The target is a lysozyme from Enterobacteriaceae. The site is a mostly helical face that also takes in its N-terminus and a nearby loop, and the binder is a nanobody, numbered sequentially along the chain.

Target: MLNVERRLAACAPVEMPPRVYDALVSFTFNVGAGAACRSTLVSFIKRKQWPQACGQLTRWVYVNGVKNAGLENRRVREKAWCMKGLP

Starting nanobody: QVQLVESGGGSVQAGGSLRLSCAASGYTDKLIRVGWFRQAPGKEREGVAALPIFLGFAYYADSVKGRFTVSLDNAKNTVYLQMNSLKPEDTALYYCAARDPNYPYRGPTASYAYWGQGTQVTVSA

Structure prediction before any mutation:
């Protein structure tokens, strides 16, 4: 088990759809497990509220208060993947 | 129905580089993630790197971050693990594995349905 996955298993110990998991792991690796585990996104994950969790991804687009185009593009792709195949 | 074959293993001195290949065949269009794992003698198998195929943002174990890179060649259905700055502790049998989205989710770490037989990497001091 990779380190980021171990840290997620500790703070979000729930079963989730495979596409949600892959988007969440990508997000967590990118922003850091500490920030991810404290996020509203992960609070939705813990309650198995998948659409709401996926929706949170596009809030994470700022570096030092300034919107970052690279992060915005990444979050859009992560959100699209997260939303794909929801029950 | 999916077969994975690793190649590219071998012996190299510390500081050297190797590139491993994971060639996939069969019904590969349903695969959503490829992972690289390794197992040293007497140790548990550990995750090294993973690539969500369609999402495309790879992630890595802390011990290899900055030294190893995963890439995909869609034309050849092959995932690569580029290993740079190799250390003796990287010595292990390396496996690739792949995940199919049609299997029920079984935990925070998605189960890998398909596994290769492994390729040996030996790094001498």
């Amino acid at each position: 088990m990779l380190n980021v996955e171990r840290r997620l298993a500790a703070c979000a110990p729930v079963e989730m759809p495979p596409r949600v998991y892959d988007a969440l792991v990508s997000f967590t690796f990118n922003v850091g497990a500490g920030a991810a585990c404290r996020s509203t996104l992960v609070s939705f994950i813990k309650r198995k509220q998948w659409p709401q969790a996926c929706g949170q991804l596009t809030r994470w687009v700022y570096v030092n208060g300034v919107k970052n185009a690279g992060l915005e593009n990444r979050r859009v792709r992560e959100k699209a993947w997260c939303m794909k195949g929801l029950p | 129905q999916v077969q994975l074959v690793e190649s590219g293993g071998g012996s190299v001195q510390a500081g050297g580089s190797l590139r491993l290949s994971c060639a996939a065949s069969g019904y590969t269009d349903k695969l959503i993630r490829v992972g690289w794992f390794r197992q040293a003698p007497g140790k548990e198998r550990e995750g090294v790197a993973a690539l969500p195929i369609f999402l495309g943002f790879a992630y890595y174990a802390d011990s290899v971050k900055g030294r190893f890179t995963v890439s995909l060649d869609n034309a050849k259905n092959t995932v690569y693990l580029q290993m740079n700055s190799l250390k003796p502790e990287d010595t292990a049998l390396y496996y690739c594995a792949a995940r199919d989205p049609n299997y029920p989710y079984r935990g925070p770490t998605a189960s890998y349905a398909y596994w290769g037989q492994g390729t040996q990497v030996t790094v001498s001091a």

All structures and outcomes here are computed, and none is measured. At the start, the binder's CDR2 lies against the target's helices, while its Arg33 forms salt bridges with target Glu5 and Asp22.

Round 1 tries p.Tyr105Glu in CDR3: a keeper, predicted to bind better. The tyrosine rests against target Tyr21, whereas the glutamate finds no steady partner. Other contacts go too, including the bridge from binder Arg33 to target Glu5, so the contacts don't explain the gain.

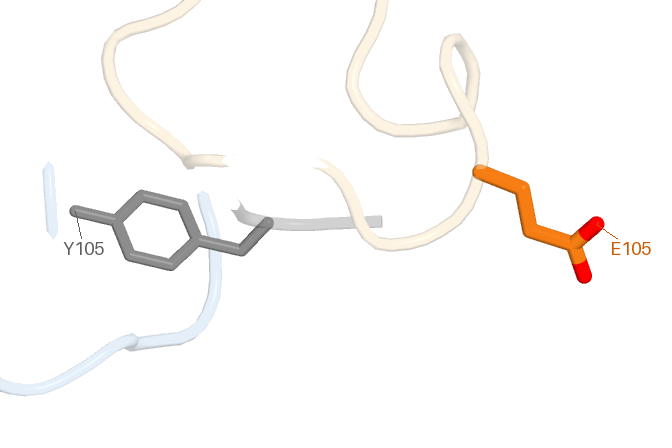
The p.Tyr105Glu site, with the old side chain gray and the new one orange; target residues, blue in other close-ups, are too distant to draw. Only one of the repeated predictions is pictured each time, with dashes for its possible hydrogen bonds; the text follows the consensus of the predictions, so the two can differ.

Round 2 adds p.Phe54Gly in CDR2. All told, it is predicted to bind more strongly, and it stays. The phenylalanine leans on target Trp81, which glycine only grazes. Perhaps the loop settles more easily with a small, flexible residue here.

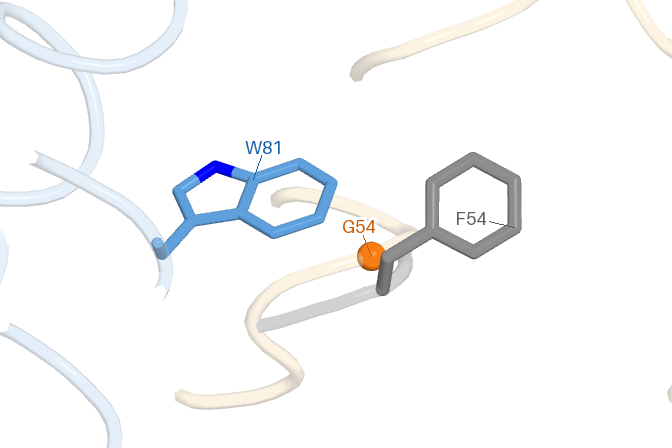
The p.Phe54Gly site beside target Trp81.

Round 3, the reversion p.Glu105Tyr, is expected to leave the binder less able to bind. Glutamate now brushes target Met16 and Tyr21, and tyrosine merely brushes Glu15 and Met16. Binder Arg33 regains its bridge to target Glu5, but that evidently isn't enough, and the glutamate remains.

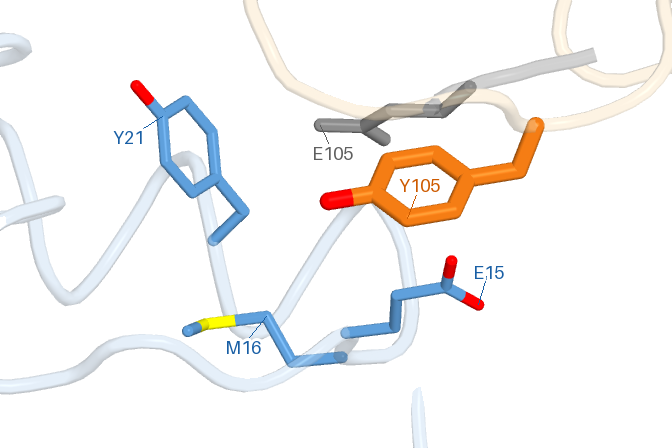
The p.Glu105Tyr site with target Glu15, Met16 and Tyr21.

Round 4, p.Pro52Ile + p.Tyr103Val, comes out as affinity-reducing in the prediction. In CDR2, proline sits against target Asp22, and isoleucine also reaches Val25. In CDR3, valine grazes target Pro18 where tyrosine has no steady contact. Meanwhile binder Phe57 leaves target Arg77 and Glu78 for Ser26.

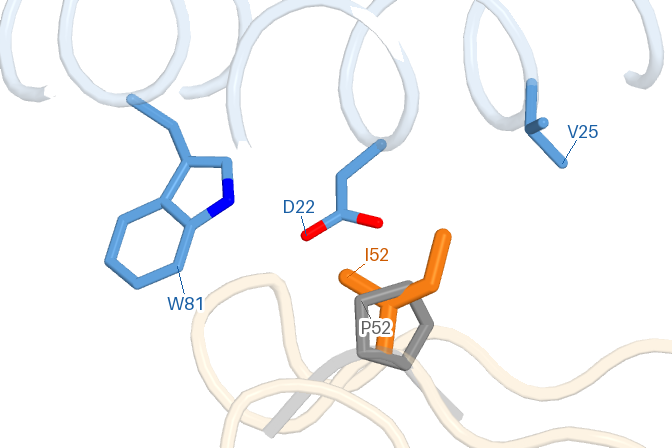
The p.Pro52Ile site with target Asp22, Val25 and Trp81.

Round 5 takes p.Pro52Ile alone, and the modelled hold loosens sharply. Phe57 again leaves target Arg77 and Glu78, and binder Tyr60 loses target Phe29. Isoleucine is enough to cause this, probably because its bulk or the loss of proline's rigidity reshapes CDR2. Val103 may have cushioned the earlier loss.

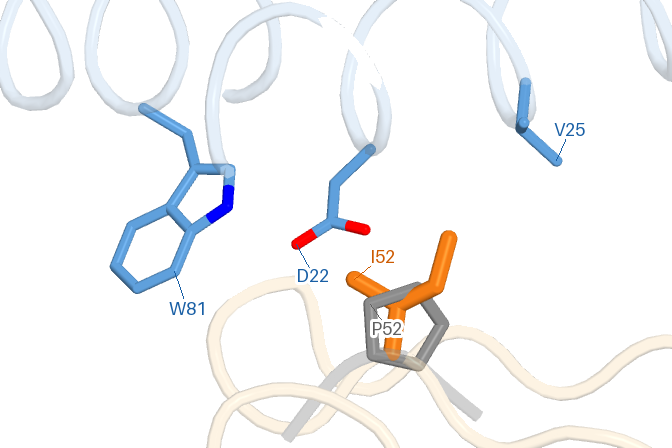
The lone p.Pro52Ile mutation near target Asp22, Val25 and Trp81.

Round 6 tries p.Pro52Ile + p.Ala113Ser: a drop, predicted to bind far worse. Neither residue at CDR3 position 113 steadily touches the target. Isoleucine again reaches target Val25 and Phe57 shifts, while binder Leu55 loses its backbone hydrogen bond to target Arg77.

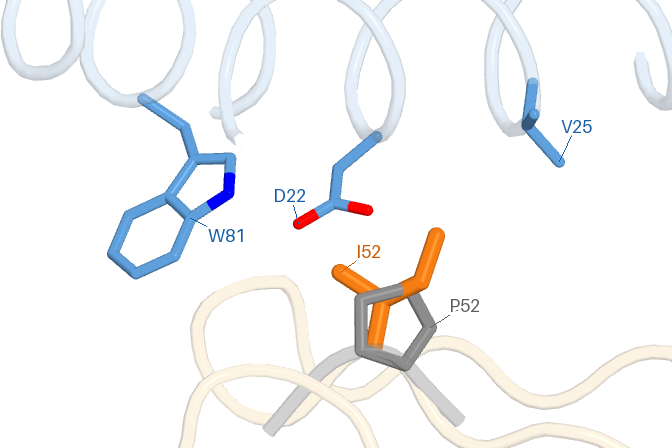
The p.Pro52Ile site in this pair, with target Asp22, Val25 and Trp81.

Round 7 tests p.Gly54Asn + p.Gly56Lys. All told, predicted binding is much weaker. These CDR2 glycines make little or no contact, and the variant has no reliable pose to inspect. The loop may need their flexibility, or lysine may be repelled by nearby target arginines, but the pair can't be separated.

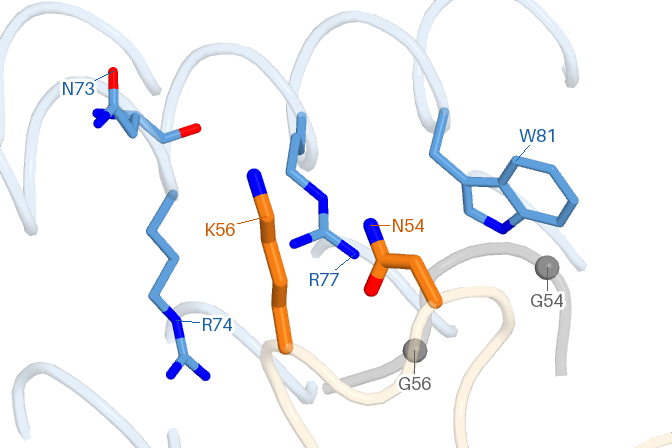
The p.Gly54Asn + p.Gly56Lys variant laid onto the earlier pose, near target Asn73, Arg74, Arg77 and Trp81.

Round 8, p.Ile32Asn + p.Pro52Met, is expected to leave the binder far less able to bind. In CDR1, asparagine hydrogen-bonds to target Asp22, which isoleucine only skims. Methionine extends proline's reach to target Val25, and binder Phe57 loses target Glu78. That echoes Ile52, though either mutation could be responsible.

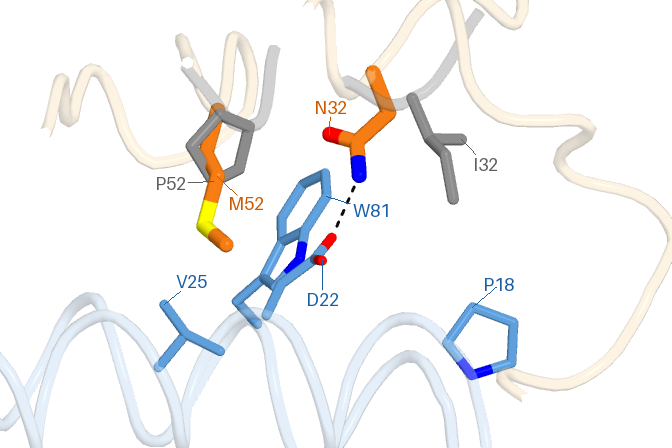
The p.Ile32Asn + p.Pro52Met sites with target Pro18, Asp22, Val25 and Trp81.

Round 9, p.Phe57Tyr in CDR2, is classed as affinity-reducing by the prediction. The ring keeps its contacts with target Arg74, Arg77 and Glu78 and adds a hydrogen bond to Arg77. One possibility is that the bond doesn't repay the cost of stripping water from the hydroxyl.

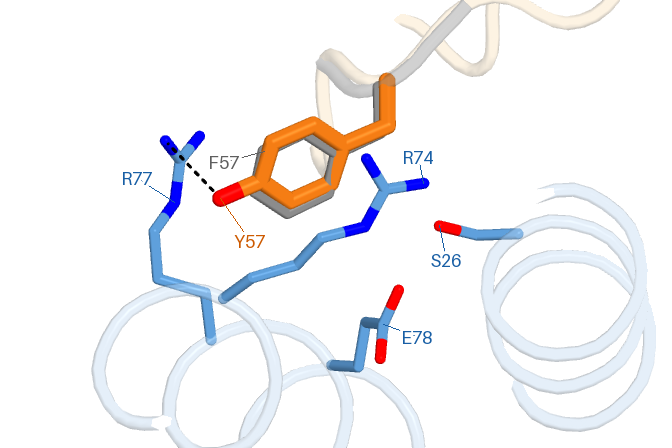
The p.Phe57Tyr site among target Ser26, Arg74, Arg77 and Glu78.

Round 10 brings p.Pro101Arg + p.Thr109Asn in CDR3, and the modelled hold tightens, making this the running best. Threonine touches target Met1, whereas asparagine hydrogen-bonds to the backbone of target Val14 and Met16 and lies against Tyr21. Binder Ala110 picks up Met1. Arginine replaces a proline with no steady contact and sits near the like charge of target Arg19. The asparagine looks the likelier contributor, but this pair alone can't show it.

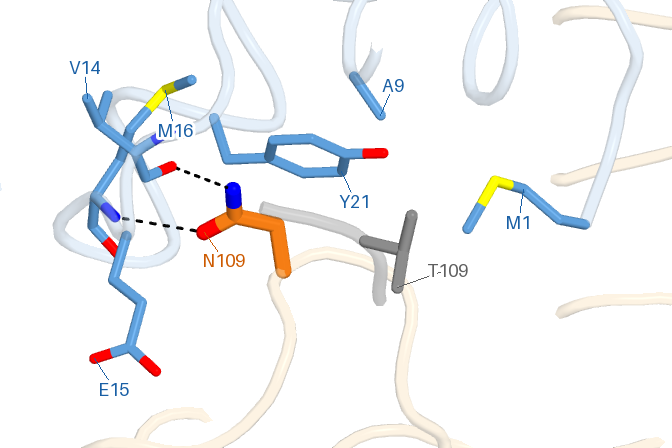
The p.Thr109Asn site with target Met1, Val14, Met16 and Tyr21.

Round 11 tries p.Ile32Glu + p.Arg106Tyr: a drop, with far worse predicted binding. Position 32 trades contact with target Pro18 for a salt bridge to Arg19, while CDR3 position 106 only grazes the Glu15 region either way. Binder Asn109 loses its hydrogen bonds to the target backbone, which may outweigh the new bridge.

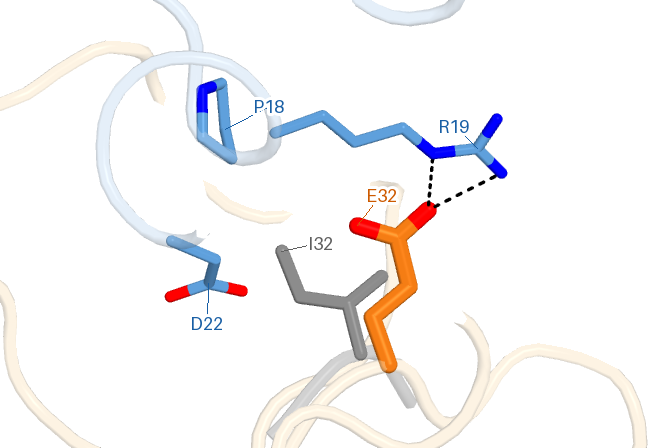
The p.Ile32Glu site with target Pro18, Arg19 and Asp22.

Round 12 applies p.Pro52Ile to the new running best. All told, it is predicted to bind much more weakly. Isoleucine keeps proline's contact with target Asp22, but the pose shifts and Phe57 again abandons target Arg77 and Glu78. The altered CDR3 doesn't rescue it.

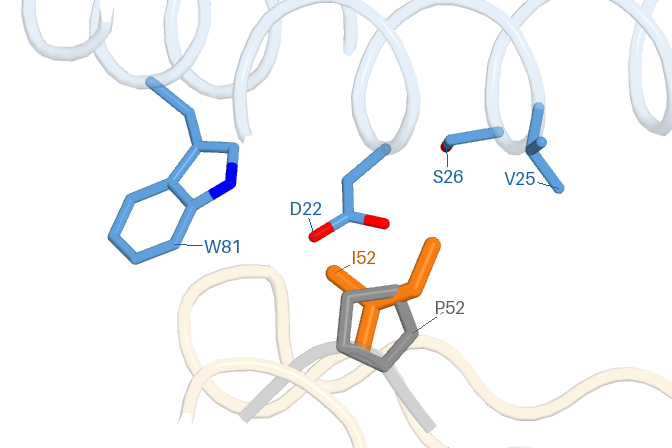
The p.Pro52Ile site with target Asp22, Val25, Ser26 and Trp81.

Round 13, p.Leu55Phe in CDR2, is expected to leave the binder much less able to bind. The ring keeps target Glu78 and Trp81 and reaches Ala23 and Ser26, but gives up Arg77, backbone hydrogen bond included. Binder Tyr59 also switches its hydrogen bond from target Glu5 to Asp22, suggesting that the extra bulk displaces the loop.

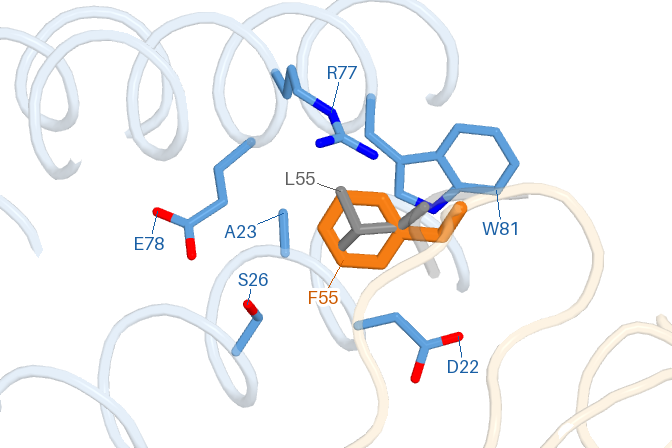
The p.Leu55Phe site with target Ala23, Ser26, Arg77, Glu78 and Trp81.

Round 14, p.Asn109Asp, rates as strongly affinity-reducing in the prediction. The bonds to target Val14 and Met16 and the contact with Tyr21 vanish, leaving a faint touch on Met1. Aspartate has nearly asparagine's shape, but it is charged and lacks the amide NH2 that can donate to backbone carbonyls, which plausibly explains the loss.

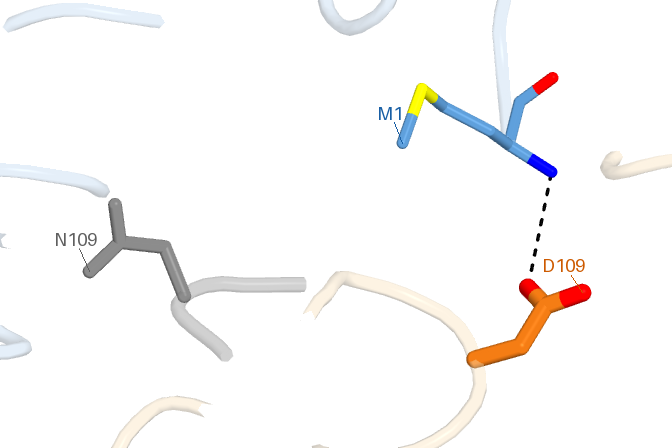
The p.Asn109Asp site near target Met1, with the old binder laid onto the new pose.

Round 15 uses p.Asn109Leu, and the modelled hold loosens greatly. Leucine likewise loses asparagine's partners and just skims target Met1. Binder Glu105 picks up target Met16 and Tyr21 without making up the difference. Since a neutral residue also fares badly, the amide's hydrogen bonding appears to be what counts.

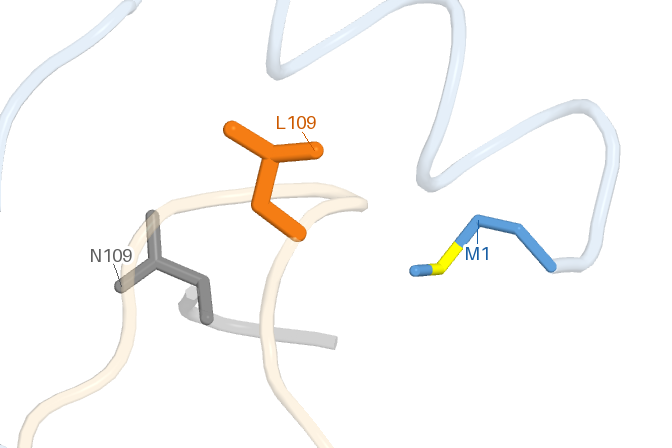
The p.Asn109Leu site near target Met1, with the old binder laid onto the new pose.

Round 16 tries p.Arg101Trp + p.Asn109Val: a drop, predicted to bind far worse. Tryptophan removes the like-charge pairing and lies against target Pro18 and Arg19, while valine loses the backbone bonds and hardly reaches Met1. This matches the other replacements of Asn109, so tryptophan's own effect remains unclear.

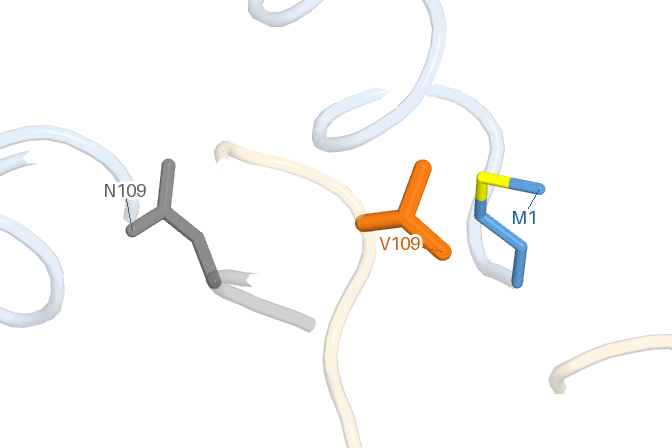
The p.Asn109Val site near target Met1, with the old binder laid onto the new pose.

Round 17 tests p.Phe57Gln. All told, predicted binding is much weaker, and no trustworthy pose emerges. Phenylalanine offers a flat, nonpolar surface to target Arg74, Arg77 and Glu78, and a flexible, polar glutamine presumably can't replace it.

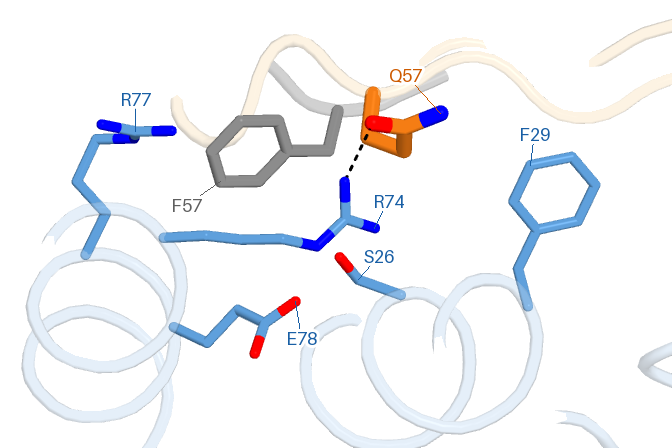
The p.Phe57Gln site with target Ser26, Phe29, Arg74, Arg77 and Glu78.

The overall best is the round 10 design, carrying p.Phe54Gly + p.Pro101Arg + p.Tyr105Glu + p.Thr109Asn. It has a confidently modelled interface and is predicted to bind far better than the start.

Final nanobody: QVQLVESGGGSVQAGGSLRLSCAASGYTDKLIRVGWFRQAPGKEREGVAALPIGLGFAYYADSVKGRFTVSLDNAKNTVYLQMNSLKPEDTALYYCAARDRNYPERGPNASYAYWGQGTQVTVSA

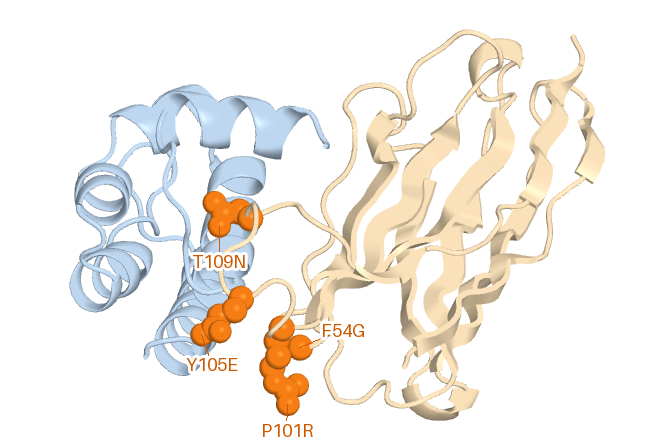
The final complex, with the target pale blue, the binder pale orange and the mutated side chains as orange spheres.

So what does this target want? The predictions favor a CDR2 with proline at 52 against target Asp22, glycine at 54, leucine at 55 against target Arg77, Glu78 and Trp81, and phenylalanine at 57 against target Arg74, Arg77 and Glu78. In CDR3 they favor asparagine at 109, bonding to the backbone of target Val14 and Met16, and glutamate over tyrosine at 105. The value of Arg101 is unresolved.

Binder Tyr59, spanning target Leu2, Val4, Glu5, Val25 and Phe29, also carries the modelled interface, as does binder Arg33 paired with target Asp22, though neither is mutated here.

The predictions argue against more bulk at 52, 54 or 55, added polarity at 57, and an acidic or hydrophobic residue at 109. They also warn against chasing a new salt bridge or hydrogen bond when it costs the contacts made by Leu55, Phe57 or Asn109.